Substitutions in an antibody Fv designed against enamine deaminase RidA

Target, enamine deaminase RidA: MPLLRKQYPDIAPAGPTYSRSVIAGNMMFISGCTARGTDSQGKSMLEQLDVTLGRLVAVAAAEGAGPGSFAKITCFVTSIADYQLDSDRLEELFATHFQEEYPANSLIEISALAEPGLDVEVEAVVILE

Starting Fv, with heavy and light chains each numbered sequentially: VH: QVQLQESGPGLVKPSETLSLTCTVSGFPVDSGGWHWVRQAPGKGLEWLGVIFGGKYPYYNTPFTSRLTISVDTSKNQFSLKLSSVTAADTAVYYCARLKEVTLVHWGQGTLVTVSS VL: EIVLTQSPDFQSVTPKEKVTITCRASQSVQYDLHWYQQKPDQSPKLLIKHASTLVSGIPSRFSGSGSGTDFTLTINSLEAEDAATYYCQQAQSLPYTFGQGTKLEIK

Here is the predicted structure of the unmutated complex.
């Protein structure tokens, strides 16, 4: 099965050792996105999450997939307490980006991300038509 | 539209602290990345550092012991302090705003001369 | 840190000619290589972002290409107003770095 490796520099620039997405048949793997280089870097975790989920949805859309095609995400956060601080806003963000068709999700606390001011990273698996 | 303007003394004595302020209009200084870049006379551009979200600085390696970047949200300004200056610190200093991982908005630059 | 090496350092050019400036990175920066123009006594101006994307309002005679470590800025019909110093800059990782600059003069 050939793998298609893609970059989306205007949506979510990637580093030199990975692809932003890898497509294997009808499965699309999106490497972890953050708020890096956006106005939300250094803002609250939920402000960063909003941008991060938006980036994932935009990358999937570049391949013709809508929000309901997300099968799995994994959320890496520097503080679960900060992630859960405003549960109403958190629910609103997920409902907005996934249109209430929620992916399977894992939430994991980590000690740090790659640049100062980053507090959340989310990777995804998307099913293409 | 977003505008940046540097201000501060044009002359600083050796061993003292160089202090500059960038006044920002059209965007809140506690959002995004705010950069300092300098250029010695006749030389190229040198990236000094950034502050993200008004709280998270990162300084270029040669400057980590001497450079402080800070934010004043009430005045919508961010500032540079460079301690223990020498003649090698004589340069035009630019402030700049990061957008889409690029330095899109620049101040006009201000010359600071370090001289006894 | 990522070192960017431009070539040439200086070039004297005739109007209407094609000019090529190169930038080589010490390690891959993917597409996070940007080009700036600086005229005398002015601040830098962004020309090309993400290796090849022309910034709105920049004349179409400017173009960029490359990825990874080797990048090129091209001016396809030089005009007198293009006399300036050109810098490449990487934003792949902190600290950000600039190339040493390429100065273009009109003959």
């Amino acid at each position: 099965m050939p793998l298609l490796r893609k970059q989306y520099p205007d949506i979510a620039p990637a580093g030199p050792t990975y692809s932003r997405s890898v497509i294997a048949g009808n499965m699309m793997f999106i490497s972890g996105c953050t708020a890096r280089g956006t106005d939300s870097q250094g803002k609250s975790m939920l402000e960063q999450l909003d941008v991060t989920l938006g980036r994932l949805v935009a990358v999937a859309a570049a391949e013709g997939a809508g929000p309901g095609s997300f099968a799995k995400i994994t959320c890496f956060v520097t503080s679960i307490a900060d992630y859960q601080l405003d549960s109403d806003r958190l629910e609103e963000l997920f409902a907005t980006h996934f249109q209430e068709e929620y992916p399977a999700n894992s939430l994991i606390e980590i000690s740090a991300l790659a640049e100062p001011g980053l507090d959340v990273e989310v990777e995804a698996v998307v099913i293409l038509e | 539209q977003v505008q940046l303007q540097e201000s501060g003394p044009g002359l600083v004595k050796p061993s003292e602290t160089l202090s500059l302020t960038c006044t920002v209009s059209g965007f809140p200084v506690d959002s995004g990345g705010w950069h300092w870049v300098r250029q010695a006379p006749g030389k190229g551009l040198e990236w000094l550092g950034v502050i993200f979200g008004g709280k998270y600085p990162y300084y270029n390696t040669p400057f980590t012991s001497r450079l402080t970047i800070s934010v004043d949200t009430s005045k919508n300004q961010f500032s540079l302090k460079l301690s223990s200056v020498t003649a090698a610190d004589t340069a035009v200093y630019y402030c700049a705003r990061l957008k889409e991982v690029t330095l899109v908005h620049w101040g006009q630059g201000t010359l600071v001369t370090v001289s006894s | 840190e990522i070192v960017l090496t431009q070539s040439p350092d200086f070039q004297s050019v005739t109007p209407k000619e094609k000019v090529t400036i190169t930038c080589r990175a010490s390690q891959s920066v993917q597409y996070d290589l940007h080009w700036y123009q600086q005229k005398p006594d002015q601040s830098p101006k962004l020309l090309i972002k993400h290796a090849s994307t022309l910034v709105s309002g920049i004349p179409s005679r400017f173009s960029g290409s490359g990825s990874g470590t080797d990048f090129t800025l091209t001016i396809n019909s030089l005009e007198a107003e293009d006399a300036a110093t050109y810098y490449c800059q990487q934003a792949q990782s902190l600290p950000y770095t600039f190339g040493q600059g390429t100065k273009l003069e009109i003959k």

All structures and binding outcomes here were computed predictions, with no experimental measurement behind them.

Candidate 1. With heavy F52T/light Q30M, predicted affinity fell sharply from that of the starting design. Heavy F52 in CDR-H2 had rested against target Q41, while light Q30 in CDR-L1 had lain along target G15 and P16 and hydrogen-bonded to the G15 backbone. The variant could not be placed reliably on the target. Losing either the aromatic ring or the amide may have mattered, but the effects could not be separated. The starting design remained the running best.

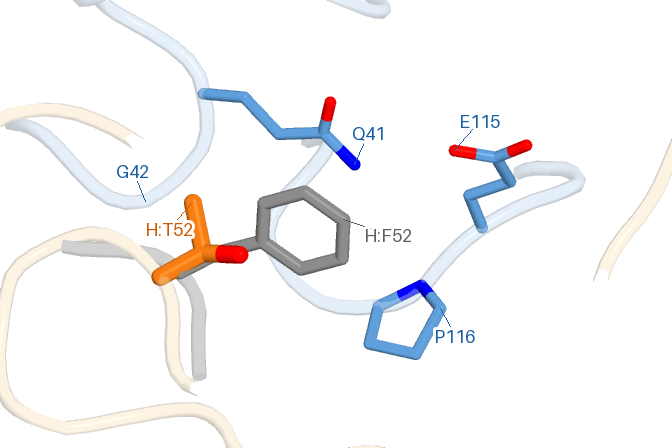
Heavy F52T laid onto the earlier pose, with the old side chain gray, the new one orange, and target Q41, G42, E115 and P116 blue. Dashes in these pictures mark polar contacts in a single prediction; the text follows the consensus of the predictions, so the two can differ.

Candidate 2. For heavy Y56W, modelled binding worsened greatly. The CDR-H2 tyrosine had covered target G42, P116 and G117, and with tryptophan no dependable binding mode emerged. Glycine and proline offer a shallow surface that suits a flat ring, but the larger indole may not have fitted the space there.

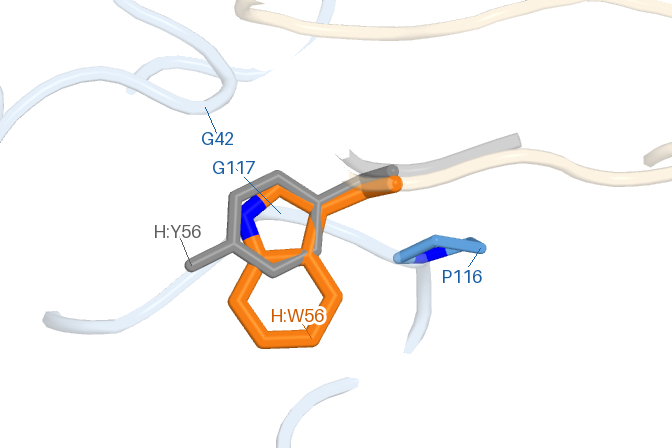
Heavy Y56W beside target G42, P116 and G117.

Candidate 3. Light Q92Y seemed to diminish predicted affinity. Like the glutamine, this CDR-L3 tyrosine touched target G15 and P16 and hydrogen-bonded through its backbone to target R36. Light S28 also gained a contact with target P16. The contacts therefore did not explain the decline, and the substitution was dropped.

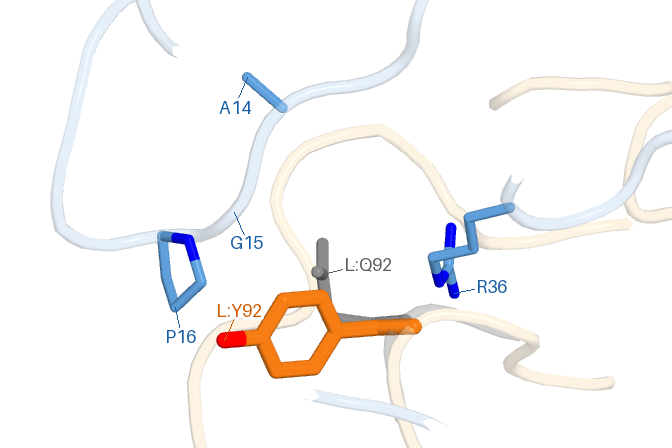
Light Q92Y with target A14, G15, P16 and R36.

Candidate 4. Heavy G53Y was predicted to be strongly affinity-lowering. The CDR-H2 glycine had formed a backbone-to-backbone hydrogen bond with target Q41, whereas the tyrosine variant gave no trustworthy complex. Such a bond brings two main chains close together, so a bulky ring probably crowded the approach or changed the shape of the loop.

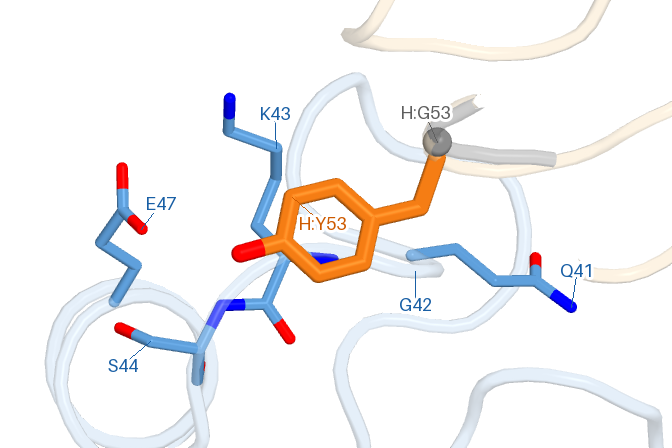
Heavy G53Y laid onto the earlier pose, with target Q41, G42, K43, S44 and E47.

Candidate 5. The binder with heavy G32A was expected to bind about as avidly as the running best. Alanine preserved the main-chain hydrogen bond between this CDR-H1 position and target D39, and added a close contact with the same residue. There was apparently room for a methyl group but little to gain from it, and glycine was retained.

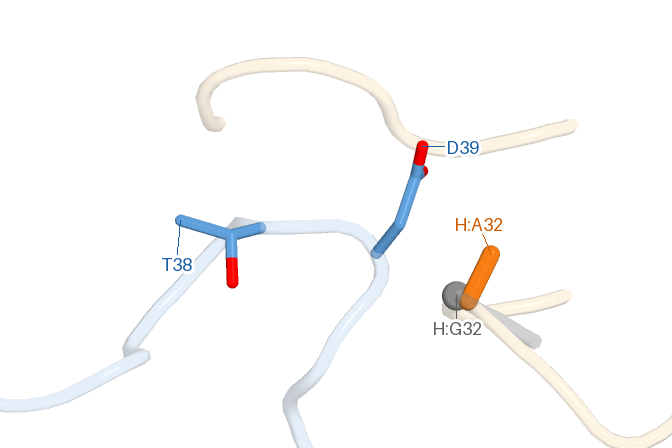
Heavy G32A next to target T38 and D39.

Candidate 6. The light D32H variant's computed affinity decreased steeply. The CDR-L1 aspartate had only grazed target P13, A14 and R36, yet histidine left the binder without a reliable placement. The ring may have been too large for this spot, which would make even a position with little direct contact sensitive to size.

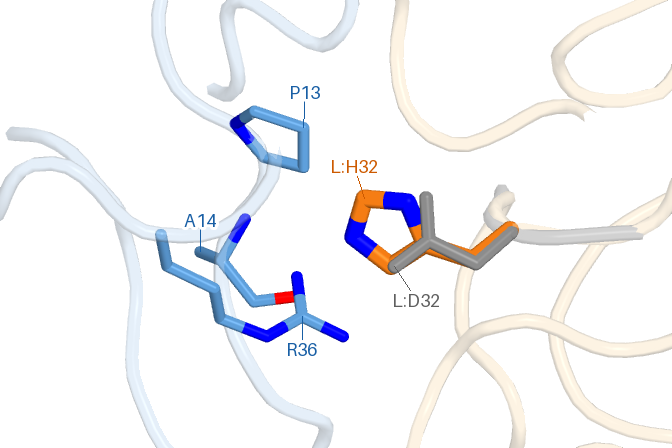
Light D32H laid onto the earlier pose, near target P13, A14 and R36.

Candidate 7. With heavy Y58V/light Q92W, predicted binding became much worse. Heavy Y58 in CDR-H2 had leaned on target P116, and light Q92 had met target G15, P16 and R36. No convincing arrangement was found for the variant. Valine may have been too short to reach the proline, or tryptophan too bulky for its site, but neither was tried alone.

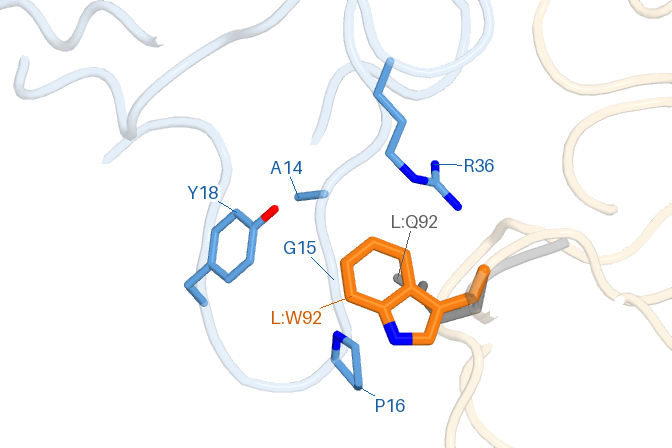
Light Q92W among target A14, G15, P16, Y18 and R36.

Candidate 8. Heavy G32D appeared to reduce modelled affinity severely. Glycine had bonded to the backbone of target D39, while the aspartate variant had no well-defined position on the target. Since alanine was tolerated here, the likely trouble was a negative charge brought up against target D39, a side chain larger than a methyl, or both.

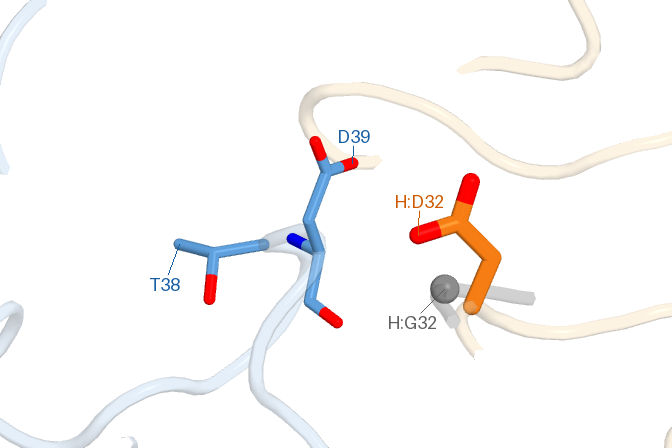
Heavy G32D alongside target T38 and D39.

Candidate 9. Heavy F52L/light Q92I came out as affinity-lowering in the prediction. The binder adopted a different pose. Heavy L52 touched target A61 and A62, where phenylalanine had met target Q41, and light I92 touched target K6 in place of G15, P16 and R36. These new contacts reflected a move of the binder as a whole, so they said little about either side chain's fit at the original site.

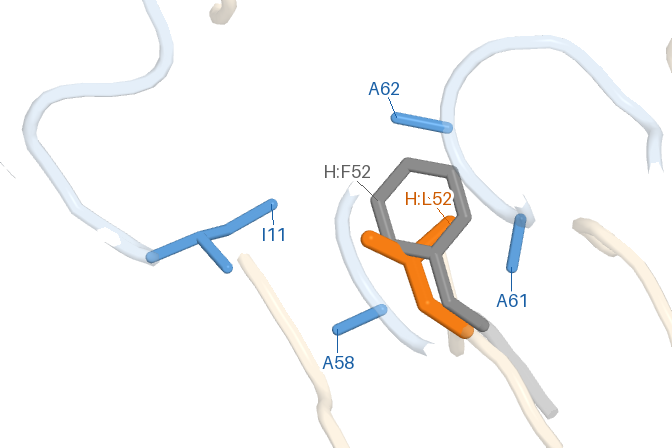
Heavy F52L with the old binder laid onto the new pose, near target I11, A58, A61 and A62.

Candidate 10. The binder with light Q30Y was expected to bind far less avidly than the running best. Glutamine had fitted against target G15 and P16 with a hydrogen bond to the G15 backbone, but tyrosine yielded no credible complex. A long, rigid aromatic group was plausibly more than the space beside this target loop could hold.

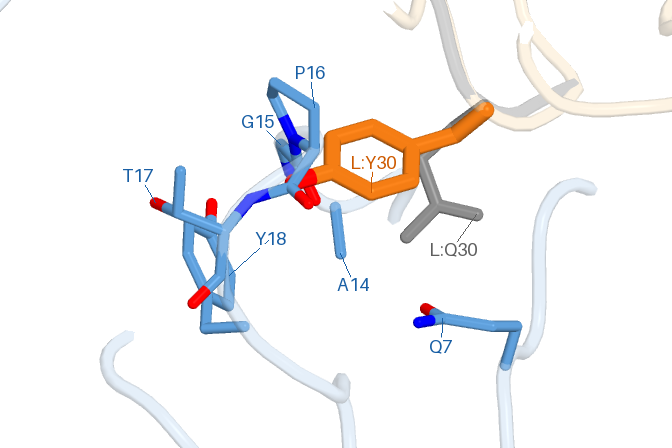
Light Q30Y laid onto the earlier pose, with target Q7, A14, G15, P16, T17 and Y18.

Candidate 11. The predicted affinity of heavy D30N/light Q92L dropped a long way. Heavy D30 in CDR-H1 had been at the edge of contact with target K43, and light Q92 had sat by target G15, P16 and R36. The variant's placement was too uncertain to give new contacts. Weaker attraction to the lysine or a nonpolar group near the arginine could each have contributed.

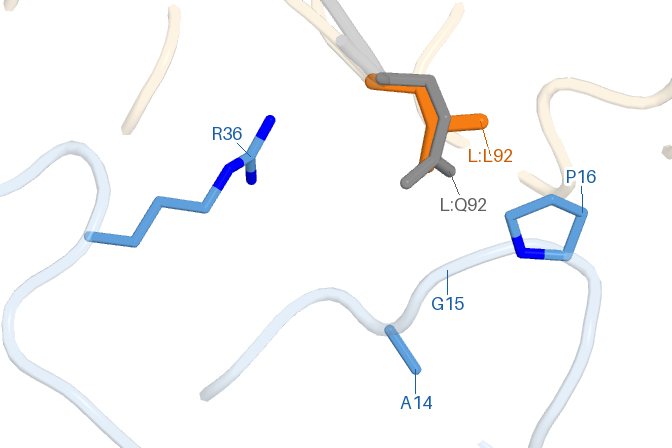
Light Q92L beside target A14, G15, P16 and R36.

Candidate 12. For heavy Y56K, computed binding deteriorated badly. The ring that had spanned target G42, P116 and G117 became a flexible, charged chain, and the binder no longer settled into a clear pose. Together with the tryptophan result, this suggested that the patch favored a flat ring of about tyrosine's size. The running best was still the starting design.

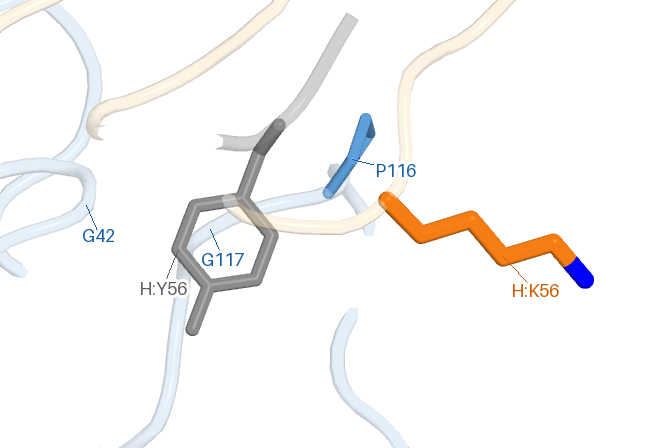
Heavy Y56K with target G42, P116 and G117.

Candidate 13. Light Q30L seemed to enhance predicted affinity. Leucine gave up glutamine's hydrogen bond to target G15 and nestled against target Q7 and A14 instead of G15 and P16, while light S28 picked up target P16. A compact nonpolar side chain apparently suited this loop better than either the amide or the larger tyrosine. Methionine had been tried only alongside another substitution, so it offered no clean comparison. Light Q30L was carried forward in the running best.

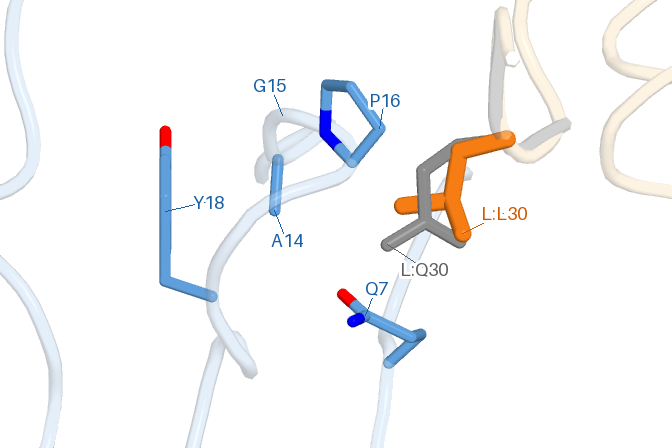
Light Q30L among target Q7, A14, G15, P16 and Y18.

Candidate 14. Light Y31F/D32N was modelled as affinity-enhancing. In the running best, light Y31 had touched target Q7 and P9, and phenylalanine kept only the Q7 contact. Light N32 formed a hydrogen bond to the backbone of target A14, where aspartate had merely brushed target P13, A14 and R36. Asparagine supplies a hydrogen-bond donor while staying close to aspartate's size, unlike histidine. That offered a plausible reason for the gain, although neither substitution was isolated. Both joined the running best.

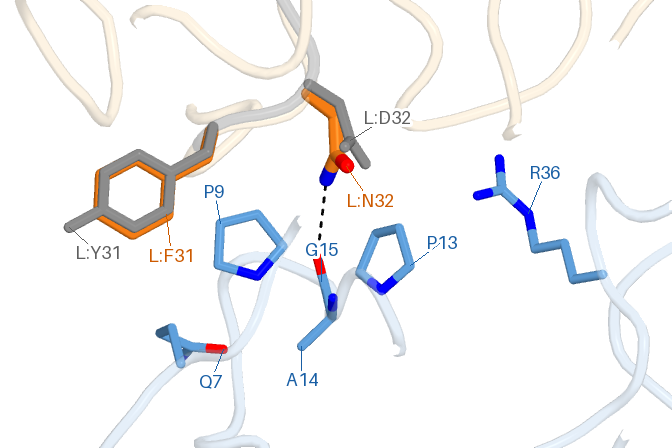
Light Y31F/D32N with target Q7, P9, P13, A14, G15 and R36.

Candidate 15. The binder with heavy S31R was predicted to bind much less avidly than the running best. The CDR-H1 serine had lain against target K43 and hydrogen-bonded to it, and with arginine no reliable complex was obtained. A long, positive side chain probably repelled or crowded the lysine. Serine was kept.

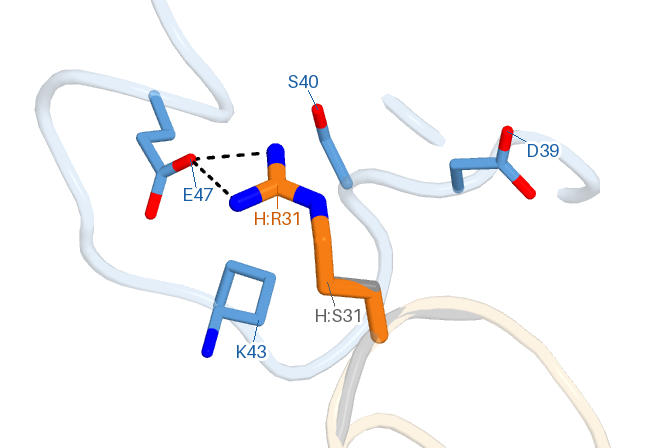
Heavy S31R near target D39, S40, K43 and E47.

Candidate 16. The light Q92E variant's predicted affinity increased. Glutamate made the same contacts as glutamine had in the running best, resting on target P16 and bonding through its backbone to target R36. The contacts alone did not account for the gain, but a negative charge near the arginine, added with almost no change of shape, may have helped. The substitution was kept.

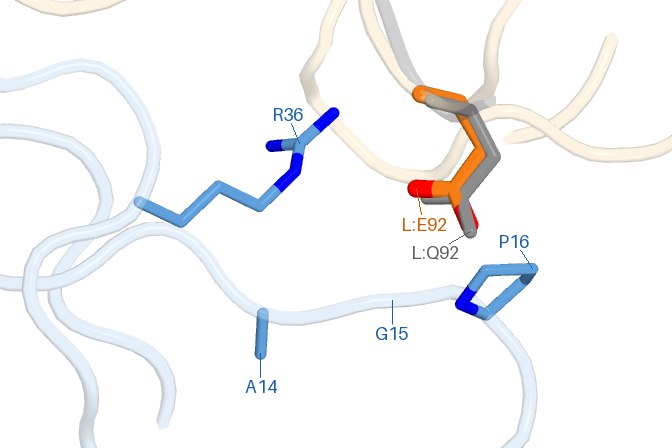
Light Q92E next to target A14, G15, P16 and R36.

The best design overall was candidate 16, which carried light Q30L/Y31F/D32N/Q92E and an unchanged heavy chain. It was predicted to bind far better than the starting design, and its interface was modelled with confidence.

Final Fv: VH: QVQLQESGPGLVKPSETLSLTCTVSGFPVDSGGWHWVRQAPGKGLEWLGVIFGGKYPYYNTPFTSRLTISVDTSKNQFSLKLSSVTAADTAVYYCARLKEVTLVHWGQGTLVTVSS VL: EIVLTQSPDFQSVTPKEKVTITCRASQSVLFNLHWYQQKPDQSPKLLIKHASTLVSGIPSRFSGSGSGTDFTLTINSLEAEDAATYYCQQAESLPYTFGQGTKLEIK

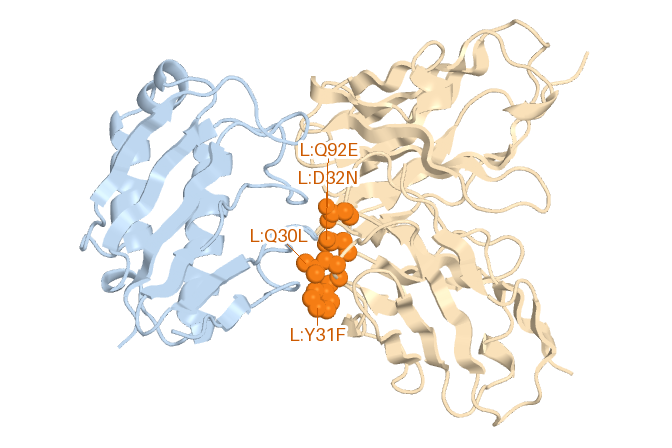
The whole final complex, with the target pale blue, the binder pale orange and the side chains of light Q30L/Y31F/D32N/Q92E as orange spheres.

The predictions favored a binder that fitted closely against the target's loops and made hydrogen bonds to their backbone. In the final heavy chain, G32 and G53 bonded to the main chain of target D39 and Q41 respectively, and heavy E100 and V101 to that of target G37. Glycine or alanine suited heavy 32, glycine suited heavy 53, and a small polar serine at heavy 31 suited target K43. Heavy R97 formed a salt bridge with target D39, though it was never varied. The rings of heavy F52, Y56 and Y58 gathered around target P116. Tyrosine was clearly preferred at heavy 56, while the other two were changed only in paired substitutions.

On the light chain, the predictions favored a medium-sized aliphatic residue at 30, which finally contacted target Q7, A14, G15 and P16. They also favored phenylalanine at light 31 together with a small neutral donor at light 32 for the target A14 backbone, and glutamate at light 92 near target R36. They argued against larger rings at heavy 53 and 56 and light 30, 32 and 92, against lysine at heavy 56, and against placing an acid beside target D39 or a long basic side chain beside target K43.